Researcher: The target is RNase H type-1 domain-containing protein, and the binder is a nanobody.
Target sequence: MKVYTDGSGNGKVCYVTADGRVRIKEYENVTNNEAEYLAVLLAVKELKGNLDVYSDSQLVVQQLNRKWSIRKDRLRKYAEMIWKHCEHRRVRFYWIPREKNPAGKVLG
Starting nanobody, numbered straight along the chain: QVQLQESGGGLVQAGGSLRLSCAASGNISSIVWMGWYRQAPGKEREFVAGILVEILDPADSVKGRFTISRDNAKNTVYLQMNSLKPEDTAVYYCAAFDLREMKTYWGQGTQVTVSS

This is the structural model for those sequences.
Amino acid sequence: MKVYTDGSGNGKVCYVTADGRVRIKEYENVTNNEAEYLAVLLAVKELKGNLDVYSDSQLVVQQLNRKWSIRKDRLRKYAEMIWKHCEHRRVRFYWIPREKNPAGKVLG
Amino acid sequence: QVQLQESGGGLVQAGGSLRLSCAASGNISSIVWMGWYRQAPGKEREFVAGILVEILDPADSVKGRFTISRDNAKNTVYLQMNSLKPEDTAVYYCAAFDLREMKTYWGQGTQVTVSS
Repeated sequence: MKVYTDGSGNGKVCYVTADGRVRIKEYENVTNNEAEYLAVLLAVKELKGNLDVYSDSQLVVQQLNRKWSIRKDRLRKYAEMIWKHCEHRRVRFYWIPREKNPAGKVLG
Repeated sequence: QVQLQESGGGLVQAGGSLRLSCAASGNISSIVWMGWYRQAPGKEREFVAGILVEILDPADSVKGRFTISRDNAKNTVYLQMNSLKPEDTAVYYCAAFDLREMKTYWGQGTQVTVSS
């Protein structure tokens, strides 16, 4: 299942799925990078089965694919939670350009 | 507040083609997803194809045989079904997600029957 995620520095995060499911949640006191991570966490936590996860954050995608180190403690904790929810299934993380991310259109 | 009207279903022989249409009306300015689900007797409803904003996503089971498209001027989504098989026999439902209400609207469904 394809799922598109987006997070904003104002604390709004969302995921949208190819089969038409939409989820929006707000968090207080988060950075833009934290919001991007929380959008992915929300998706893998709530959606079951094999996922292809799309984000327009290079940092999140490269860190979740273990290509880049994670120096900030809060981001590392989010990544660990995401990896935990991905156990026993296939979850892939892909980068997409912002202009092609439909989740960004949902958030506005 | 959103109405979906399907059309184009019917009986077709295996290997044939059909084009389903779904016209949306009412308060449609906040629709961000439109698509098709199908339900065969004794089975759960399954995703067929959708348009999320401008991204076209067919389900893997129909990839290469079914094509989804949209006519924004008519607020209509089409499902072109080619190389039909008896296992494609189902009721096909149009669906639309409205962002303002956070709600999925469903059509009444249109029967597609593929004879061998």
Nothing here was measured in an experiment: the structures and the effects on binding are all computational predictions.

Trial 1 makes four mutations in CDR2 of the starting design: G50P + L52I + V53I + I55P. What happens?

Modeller: Predicted binding is sharply reduced, and the current lead stays as it is. In that lead, Leu52 sits against the target's Tyr4, Val16 and Pro102, Val53 against Pro102 and Lys105, and Ile55 against Tyr4 and Pro102. Gly50 only grazes the target's Ala18. The variant gives no reliable pose, so its new contacts can't be read. Two added prolines probably restrict the loop's backbone, but the four mutations can't be separated.

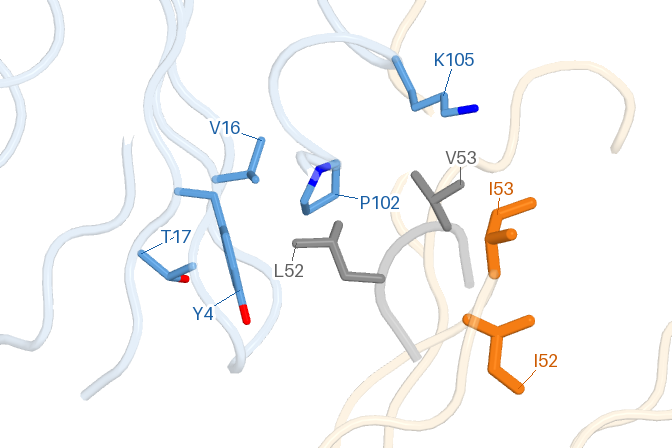
L52I and V53I from trial 1, with the variant laid onto the earlier design's pose: old side chains gray, new ones orange, and target residues blue, including Tyr4, Val16, Pro102 and Lys105. These views use one predicted model apiece and draw its polar contacts as dashes; the discussion ignores those that don't recur across predictions.

Researcher: Trial 2 combines three CDR2 mutations with one in CDR3: G50Y + L52Y + I55V + F97L. How does it fare?

Modeller: It ranks far worse, so it isn't carried forward. Residues 52 and 55 start out as greasy side chains on the target's Tyr4 and Pro102, with Leu52 also reaching Val16. Phe97 covers the target's Val22. None of the replacements can be placed with confidence. One plausible strain is bulk, since tyrosine is much larger than the glycine or leucine it replaces, but the trial doesn't show which mutation does the harm.

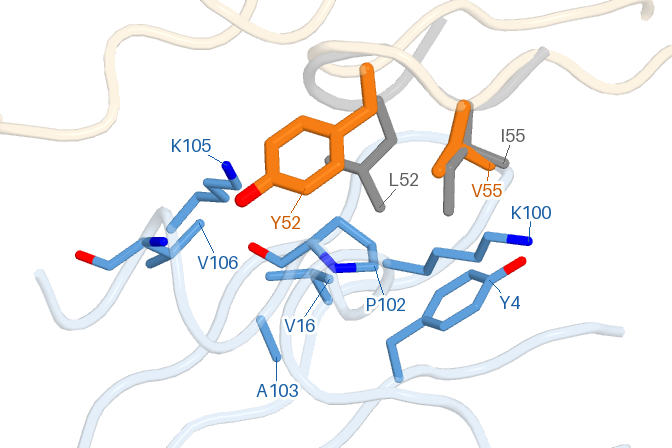
L52Y and I55V from trial 2, with the variant laid onto the earlier design's pose, near target residues Tyr4, Val16, Lys100 and Pro102.

Researcher: Trial 3 is a single CDR3 mutation, L99D. What does it do?

Modeller: L99D is predicted to weaken binding severely, and the current lead is kept. Leu99 packs against the target's Val106, one hydrophobic side chain on another. Aspartate is charged, and the likely problem is that it offers valine no hydrophobic partner. The model no longer settles on a trustworthy interface, so there is no replacement contact to describe.

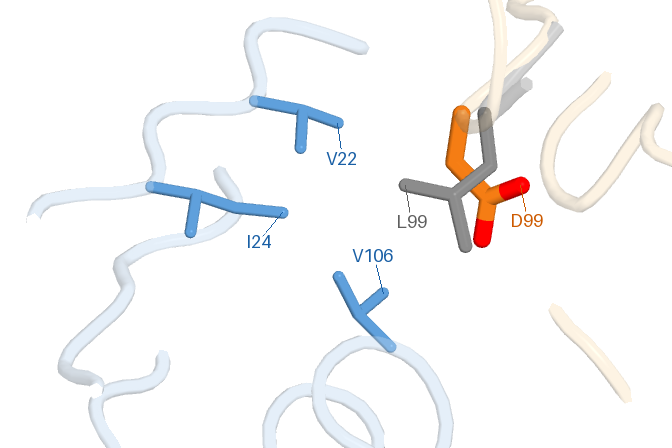
L99D from trial 3, with the variant laid onto the earlier design's pose, near target residues Val22, Ile24 and Val106.

Researcher: Trial 4 returns to CDR2 with L52V + I55K. And the result?

Modeller: The pair is predicted to destabilize the complex by a wide margin, and it is dropped. Leu52 and Ile55 share the target's Tyr4 and Pro102, and Leu52 also covers Val16. Valine keeps position 52 hydrophobic but smaller, while lysine puts a positive charge at 55. With the target's Lys100 and Lys105 in the same region, that charge may be unwelcome. Still, the pose is uncertain and the two mutations are tested only together.

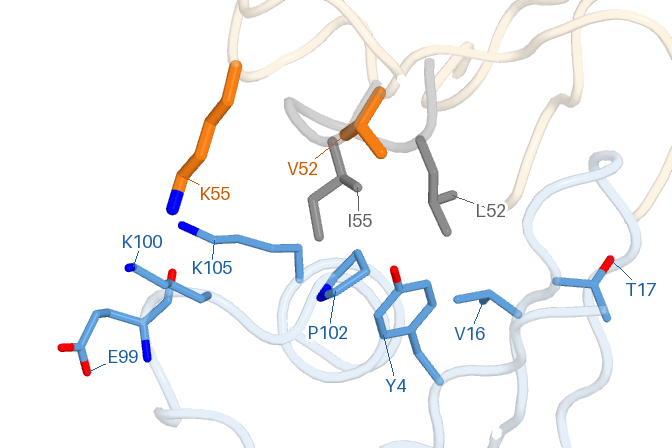
L52V and I55K from trial 4, with the variant laid onto the earlier design's pose, near target residues Tyr4, Val16, Lys100, Pro102 and Lys105.

Researcher: Trial 5 changes CDR1 with W33N. Where does that leave the design?

Modeller: Far worse in the ranking, with the current lead unchanged. The side chain of Trp33 hydrogen-bonds to the backbone of the target's Ala18 and lies against Asp19 and Gly20. Asparagine is polar too, but much smaller and not aromatic. Loss of that broad surface is a reasonable inference for the drop, though no dependable pose shows what Asn33 does instead.

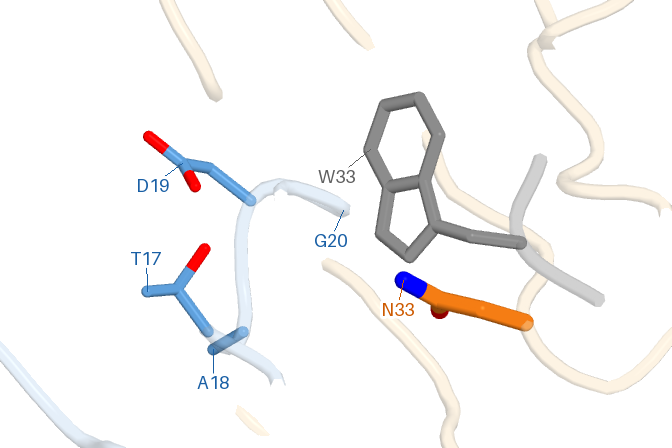
W33N from trial 5, near target residues Thr17, Ala18, Asp19 and Gly20.

Researcher: Trial 6 goes back to position 99 in CDR3 with L99I. Is that swap tolerated?

Modeller: Predicted binding is reduced, though not as drastically as with L99D. The current lead stays. Both Leu99 and Ile99 pack on the target's Val106, and the two side chains are equally hydrophobic in broad terms and contain the same atoms. The listed contact therefore doesn't explain the loss.

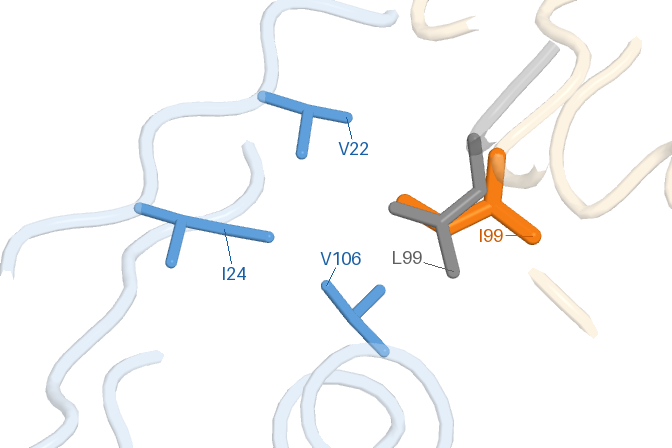
L99I from trial 6, near target residues Val22, Ile24 and Val106.

Researcher: Trial 7 puts an aromatic residue at the same place: L99Y. What is the prediction?

Modeller: L99Y ranks worse, so leucine remains. The old residue rests on the target's Val106; the new one has no confidently modelled position. Tyrosine is bulkier than leucine and carries a polar hydroxyl, either of which may suit this spot poorly.

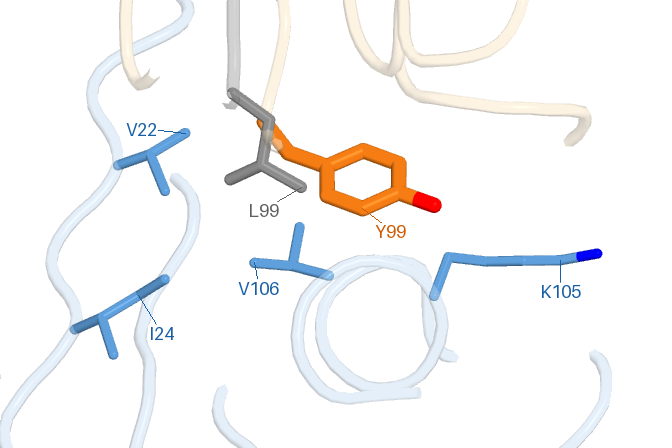
L99Y from trial 7, near target residues Val22, Ile24, Lys105 and Val106.

Researcher: Trial 8 tests an aromatic residue in CDR2, L52F. How does it compare?

Modeller: Predicted binding is essentially unchanged, and the current lead is retained. Phe52 still covers the target's Val16 and Pro102 but gives up Leu52's contact with Tyr4. Nearby, the binder's Val53 loses its contacts with the target's Pro102 and Lys105. Phenylalanine is larger yet still hydrophobic, which may be why the swap is tolerated despite those losses.

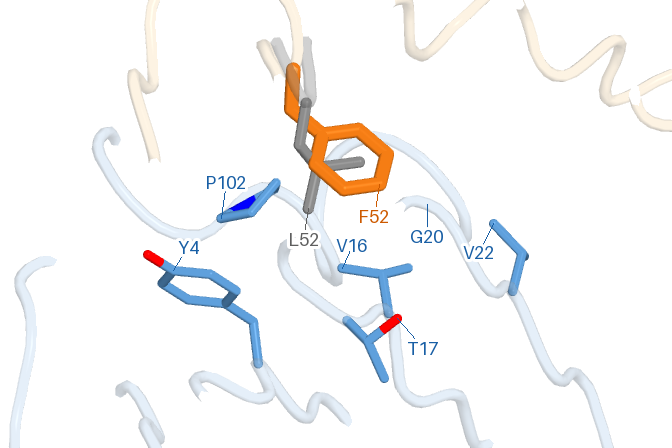
L52F from trial 8, near target residues Tyr4, Val16, Thr17, Val22 and Pro102.

Researcher: Trial 9 pairs a CDR2 mutation with one in CDR3: I55W + F97L. What comes of it?

Modeller: The pair is predicted to weaken binding, and it is set aside. Ile55 contacts the target's Tyr4 and Pro102, whereas Trp55 finds no lasting contact. Leu97 keeps Phe97's place on the target's Val22, and the binder's Val53 loses Pro102. Tryptophan may simply be too large to settle where isoleucine does, but the trial doesn't isolate it from F97L.

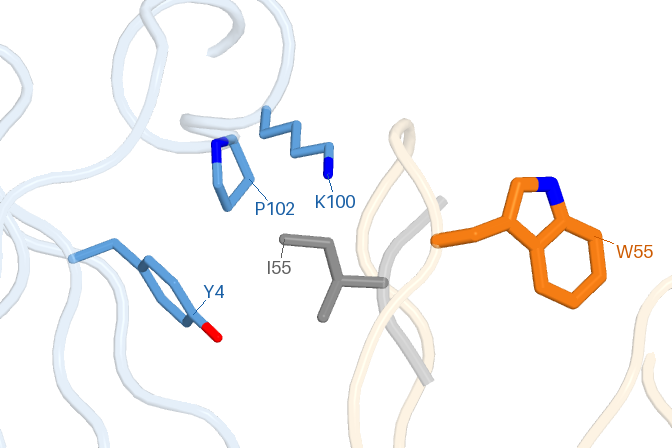
I55W from trial 9, near target residues Tyr4, Lys100 and Pro102.

Researcher: Trial 10 also spans both loops, with D57K + F97Y. What does the model say?

Modeller: It ranks far worse, and the current lead holds. Asp57 forms a salt bridge with the target's Lys2 and touches Ala18; Phe97 packs on Val22. Lysine at 57 reverses the charge facing Lys2, so repulsion is a natural suspect. The pose is unreliable, however, and F97Y is present too, so the blame can't be assigned from this trial alone.

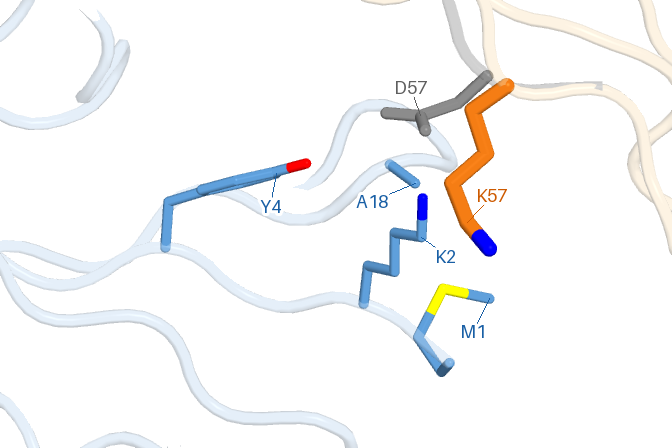
D57K from trial 10, with the variant laid onto the earlier design's pose, near target residues Met1, Lys2, Tyr4 and Ala18.

Researcher: Trial 11 is E54D + M102R, one mutation in CDR2 and one in CDR3. Does either loop respond?

Modeller: Predicted binding is improved, and this double mutant becomes the current lead. Glu54 has no steady partner, and Asp54 makes only slight contact with the target's Lys105. Met102 packs on the target's Val22, while Arg102 packs on Ile24 instead. The binder's Val32 also gains contact with Val106. Arginine's long side chain may help it reach Ile24, but credit can't be divided between the two mutations.

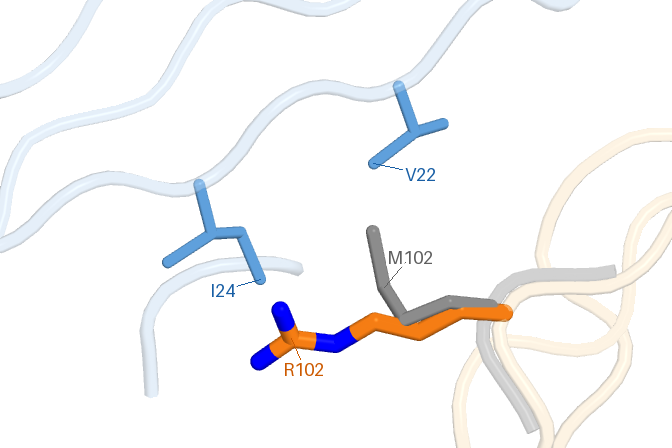
M102R from trial 11, near target residues Val22 and Ile24.

Researcher: Trial 12 builds on that lead with G50S + L52S + I55V + R102G. What follows?

Modeller: The combination is predicted to destabilize the complex strongly, so the current lead is kept. Before the change, Leu52 and Ile55 cover the target's Tyr4 and Pro102, Leu52 reaches Val16, and Arg102 lies on Ile24. Serine is small and polar, and glycine has no side chain at all, so lost contact surface is the probable trouble. No convincing pose emerges, and the four effects stay entangled.

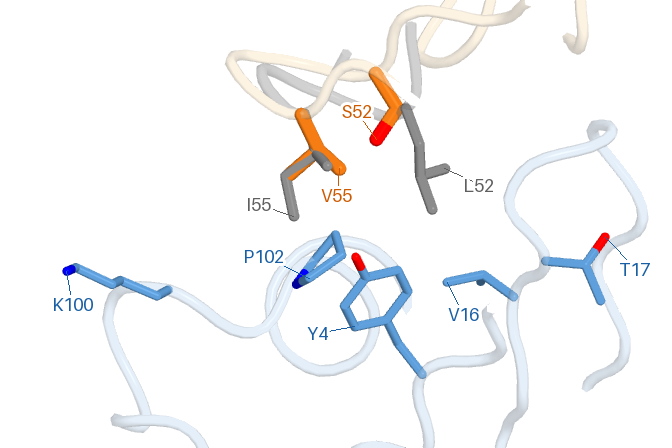
L52S and I55V from trial 12, with the variant laid onto the earlier design's pose, near target residues Tyr4, Val16, Lys100 and Pro102.

Researcher: Trial 13 tries L52F again, now on the lead carrying Asp54 and Arg102. Does the background matter?

Modeller: This time L52F ranks better and is carried forward. Phe52 keeps Leu52's contacts with the target's Tyr4, Val16 and Pro102 and adds Ala18, which fits its larger hydrophobic surface. Elsewhere, binder Ile55 picks up Lys100 but loses Tyr4, and Asp60 forms a salt bridge with Lys2. Val32 loses Val106, and Val53 loses Pro102. Since the same mutation is neutral on the starting design, its value appears to depend on its surroundings.

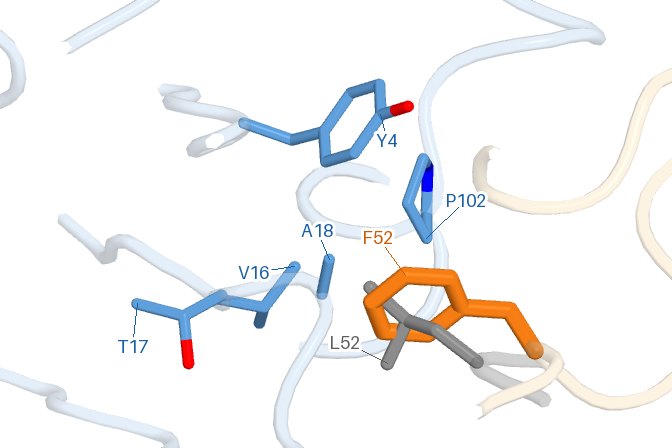
L52F from trial 13, near target residues Tyr4, Val16, Thr17, Ala18 and Pro102.

Researcher: Trial 14 touches all three CDRs: V32I + V53I + D57H + F97Y. What is the outcome?

Modeller: The set is predicted to strengthen binding and becomes the current lead. In CDR1, Ile32 packs on the target's Lys105, where Val32 has no steady contact. In CDR2, residue 53 goes from grazing Lys105 to a hydrogen bond made by its own backbone, while His57 touches Lys100 more lightly than Asp57 does. In CDR3, Tyr97 stays on Val22, as Phe97 does. Isoleucine's slightly larger side chain may help at 32, but the gain belongs to the four mutations together.

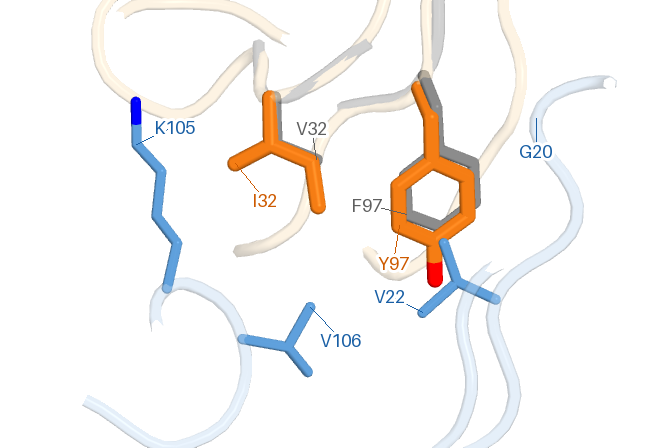
V32I and F97Y from trial 14, near target residues Gly20, Val22, Lys105 and Val106.

Researcher: Trial 15 changes CDR2 at a residue without steady target contact: P58V. What happens?

Modeller: Predicted binding falls sharply, and Pro58 is kept. Neither Pro58 nor Val58 has a steady target contact. Around it, Phe52 loses the target's Tyr4 and Ala18, and Ile53 trades its backbone hydrogen bond to Lys105 for packing on the same residue. His57 gains Ala18. These mixed shifts don't clearly account for so large a drop; proline's restricted backbone may help hold the loop's shape.

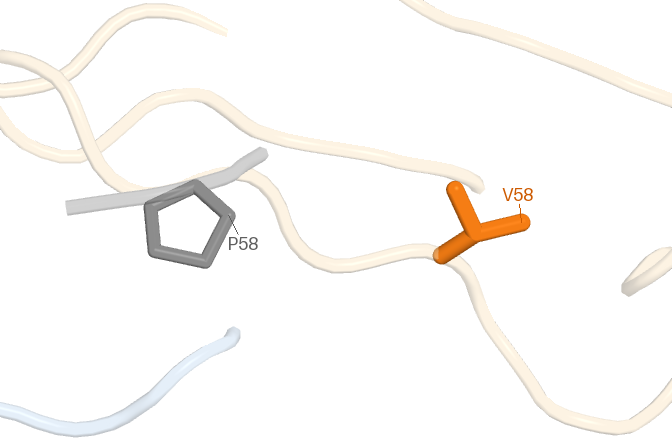
P58V from trial 15, with the old binder laid onto the new pose and no target residue close enough to be drawn.

Researcher: Trial 16 combines M34T in CDR1 with F52L in CDR2, which restores the original residue at 52. Where does it rank?

Modeller: It ranks better, and the pair enters the current lead. Residue 34 has no steady target contact before or after. Leu52 keeps the target's Tyr4, Val16 and Pro102 but gives up Phe52's contact with Ala18. Meanwhile, Ile53 gains packing on Pro102 and Lys105, and Ile55 regains Tyr4. The costs are Ile53's backbone hydrogen bond to Lys105, Asp54's salt bridge with Lys105, and Asp60's contact with Ala18. The smaller leucine may leave its neighbours more room, but M34T could contribute as well.

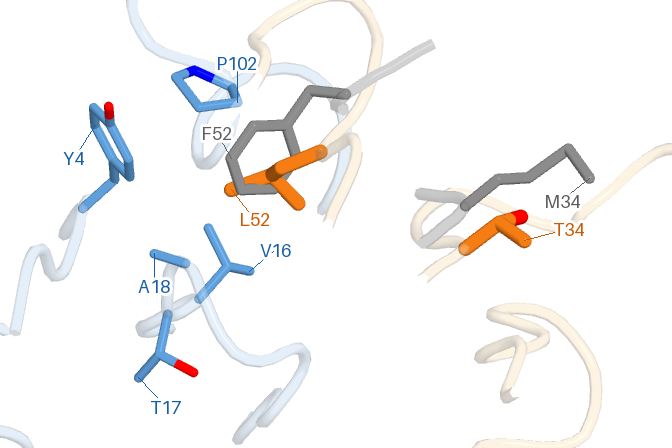
M34T and F52L from trial 16, near target residues Tyr4, Val16, Thr17, Ala18 and Pro102.

Researcher: Trial 17 is I53T, a more polar residue in CDR2. Does it shift anything?

Modeller: Hardly: predicted binding is about the same, and the current lead keeps isoleucine. Both Ile53 and Thr53 pack on the target's Pro102 and Lys105. Threonine is smaller and has a hydroxyl, yet it preserves both contacts, consistent with the flat result.

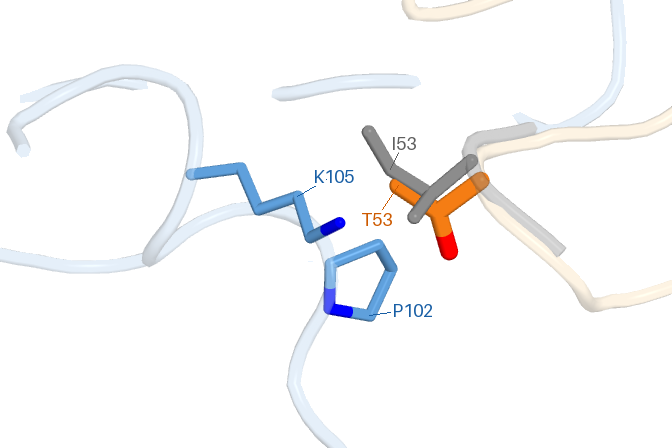
I53T from trial 17, near target residues Pro102 and Lys105.

Researcher: Trial 18 swaps one positive residue for another in CDR3, R102K. What is the verdict?

Modeller: R102K ranks level with the current lead, which stays as it is. Arg102 packs on the target's Ile24, and Lys102 touches it only lightly. Both side chains are long and positively charged, which may explain why the weaker contact makes little overall difference.

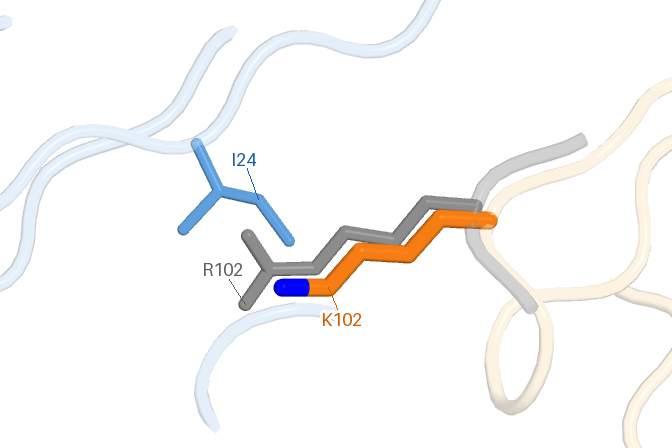
R102K from trial 18, near target residue Ile24.

Researcher: Trial 19 makes two CDR3 mutations, L99V + R102L. How do they do together?

Modeller: Together they are predicted to weaken binding, so neither is adopted. Val99 still packs on the target's Val106, as Leu99 does, while Leu102 makes less of Ile24 than Arg102. Valine and leucine are both shorter than the residues they replace, so reduced reach is a possible cause, but the trial can't say which mutation matters more.

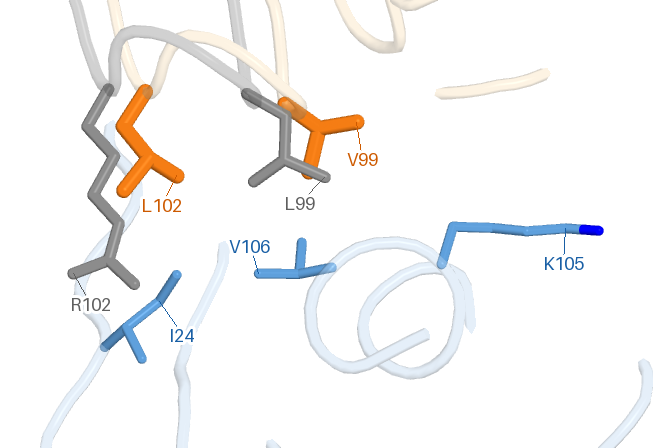
L99V and R102L from trial 19, near target residues Ile24, Lys105 and Val106.

Researcher: Which design stands as the overall best, and how does it differ from the start?

Modeller: It is the lead set in trial 16, predicted to bind far better than the starting design. It carries V32I + M34T + V53I + E54D + D57H + F97Y + M102R, with the original Leu52 back in place. His57 now hydrogen-bonds to the target's Tyr4 and also packs on Lys2 and Ala18.
Best design: QVQLQESGGGLVQAGGSLRLSCAASGNISSIIWTGWYRQAPGKEREFVAGILIDILHPADSVKGRFTISRDNAKNTVYLQMNSLKPEDTAVYYCAAYDLRERKTYWGQGTQVTVSS

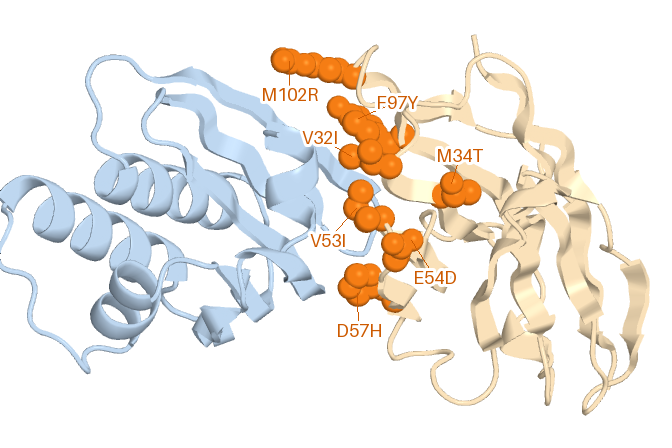
The whole final complex, with the target in pale blue, the binder in pale orange, and the side chains that differ from the start as orange spheres.

Researcher: So what does this target want from a binder?

Modeller: The predictions favor a largely hydrophobic surface with a few polar contacts around it. In CDR1, they favor a large aromatic at 33: Trp33 covers the target's Asp19 and Gly20 and hydrogen-bonds to the backbone of Ala18, and asparagine ranks far worse. Framework residues Tyr37 and Phe47 also meet this loop, but no trial tests them.

In CDR2, position 52 suits leucine or phenylalanine against the target's Tyr4, Val16 and Pro102, with the better choice depending on the background. Isoleucine, valine, tyrosine and serine appear there only in combinations that fare badly. Ile55 is best left alone on present evidence, although its replacements are never tested singly. Position 53 accepts isoleucine or threonine beside Pro102 and Lys105. At 57, histidine belongs to a successful set, while lysine, facing the target's Lys2, belongs to a poor one. Gly50 and Pro58 are worth keeping: every set that replaces Gly50 does badly, and P58V alone is costly despite the lack of direct contact.

In CDR3, leucine is the clear preference at 99, against the target's Val106. Aspartate is much worse, isoleucine and tyrosine are also worse, and valine appears only in a losing pair. An aromatic at 97 suits Val22: phenylalanine and tyrosine both occur in leads, while leucine occurs only in losing combinations. At 102, a long, positive side chain near Ile24 is favored, with arginine and lysine nearly equal.

The main things to avoid are a negative charge at 99, the loss of Trp33, and wholesale changes to CDR2. Contacts alone are an incomplete guide, since L99I keeps its contact and still ranks worse.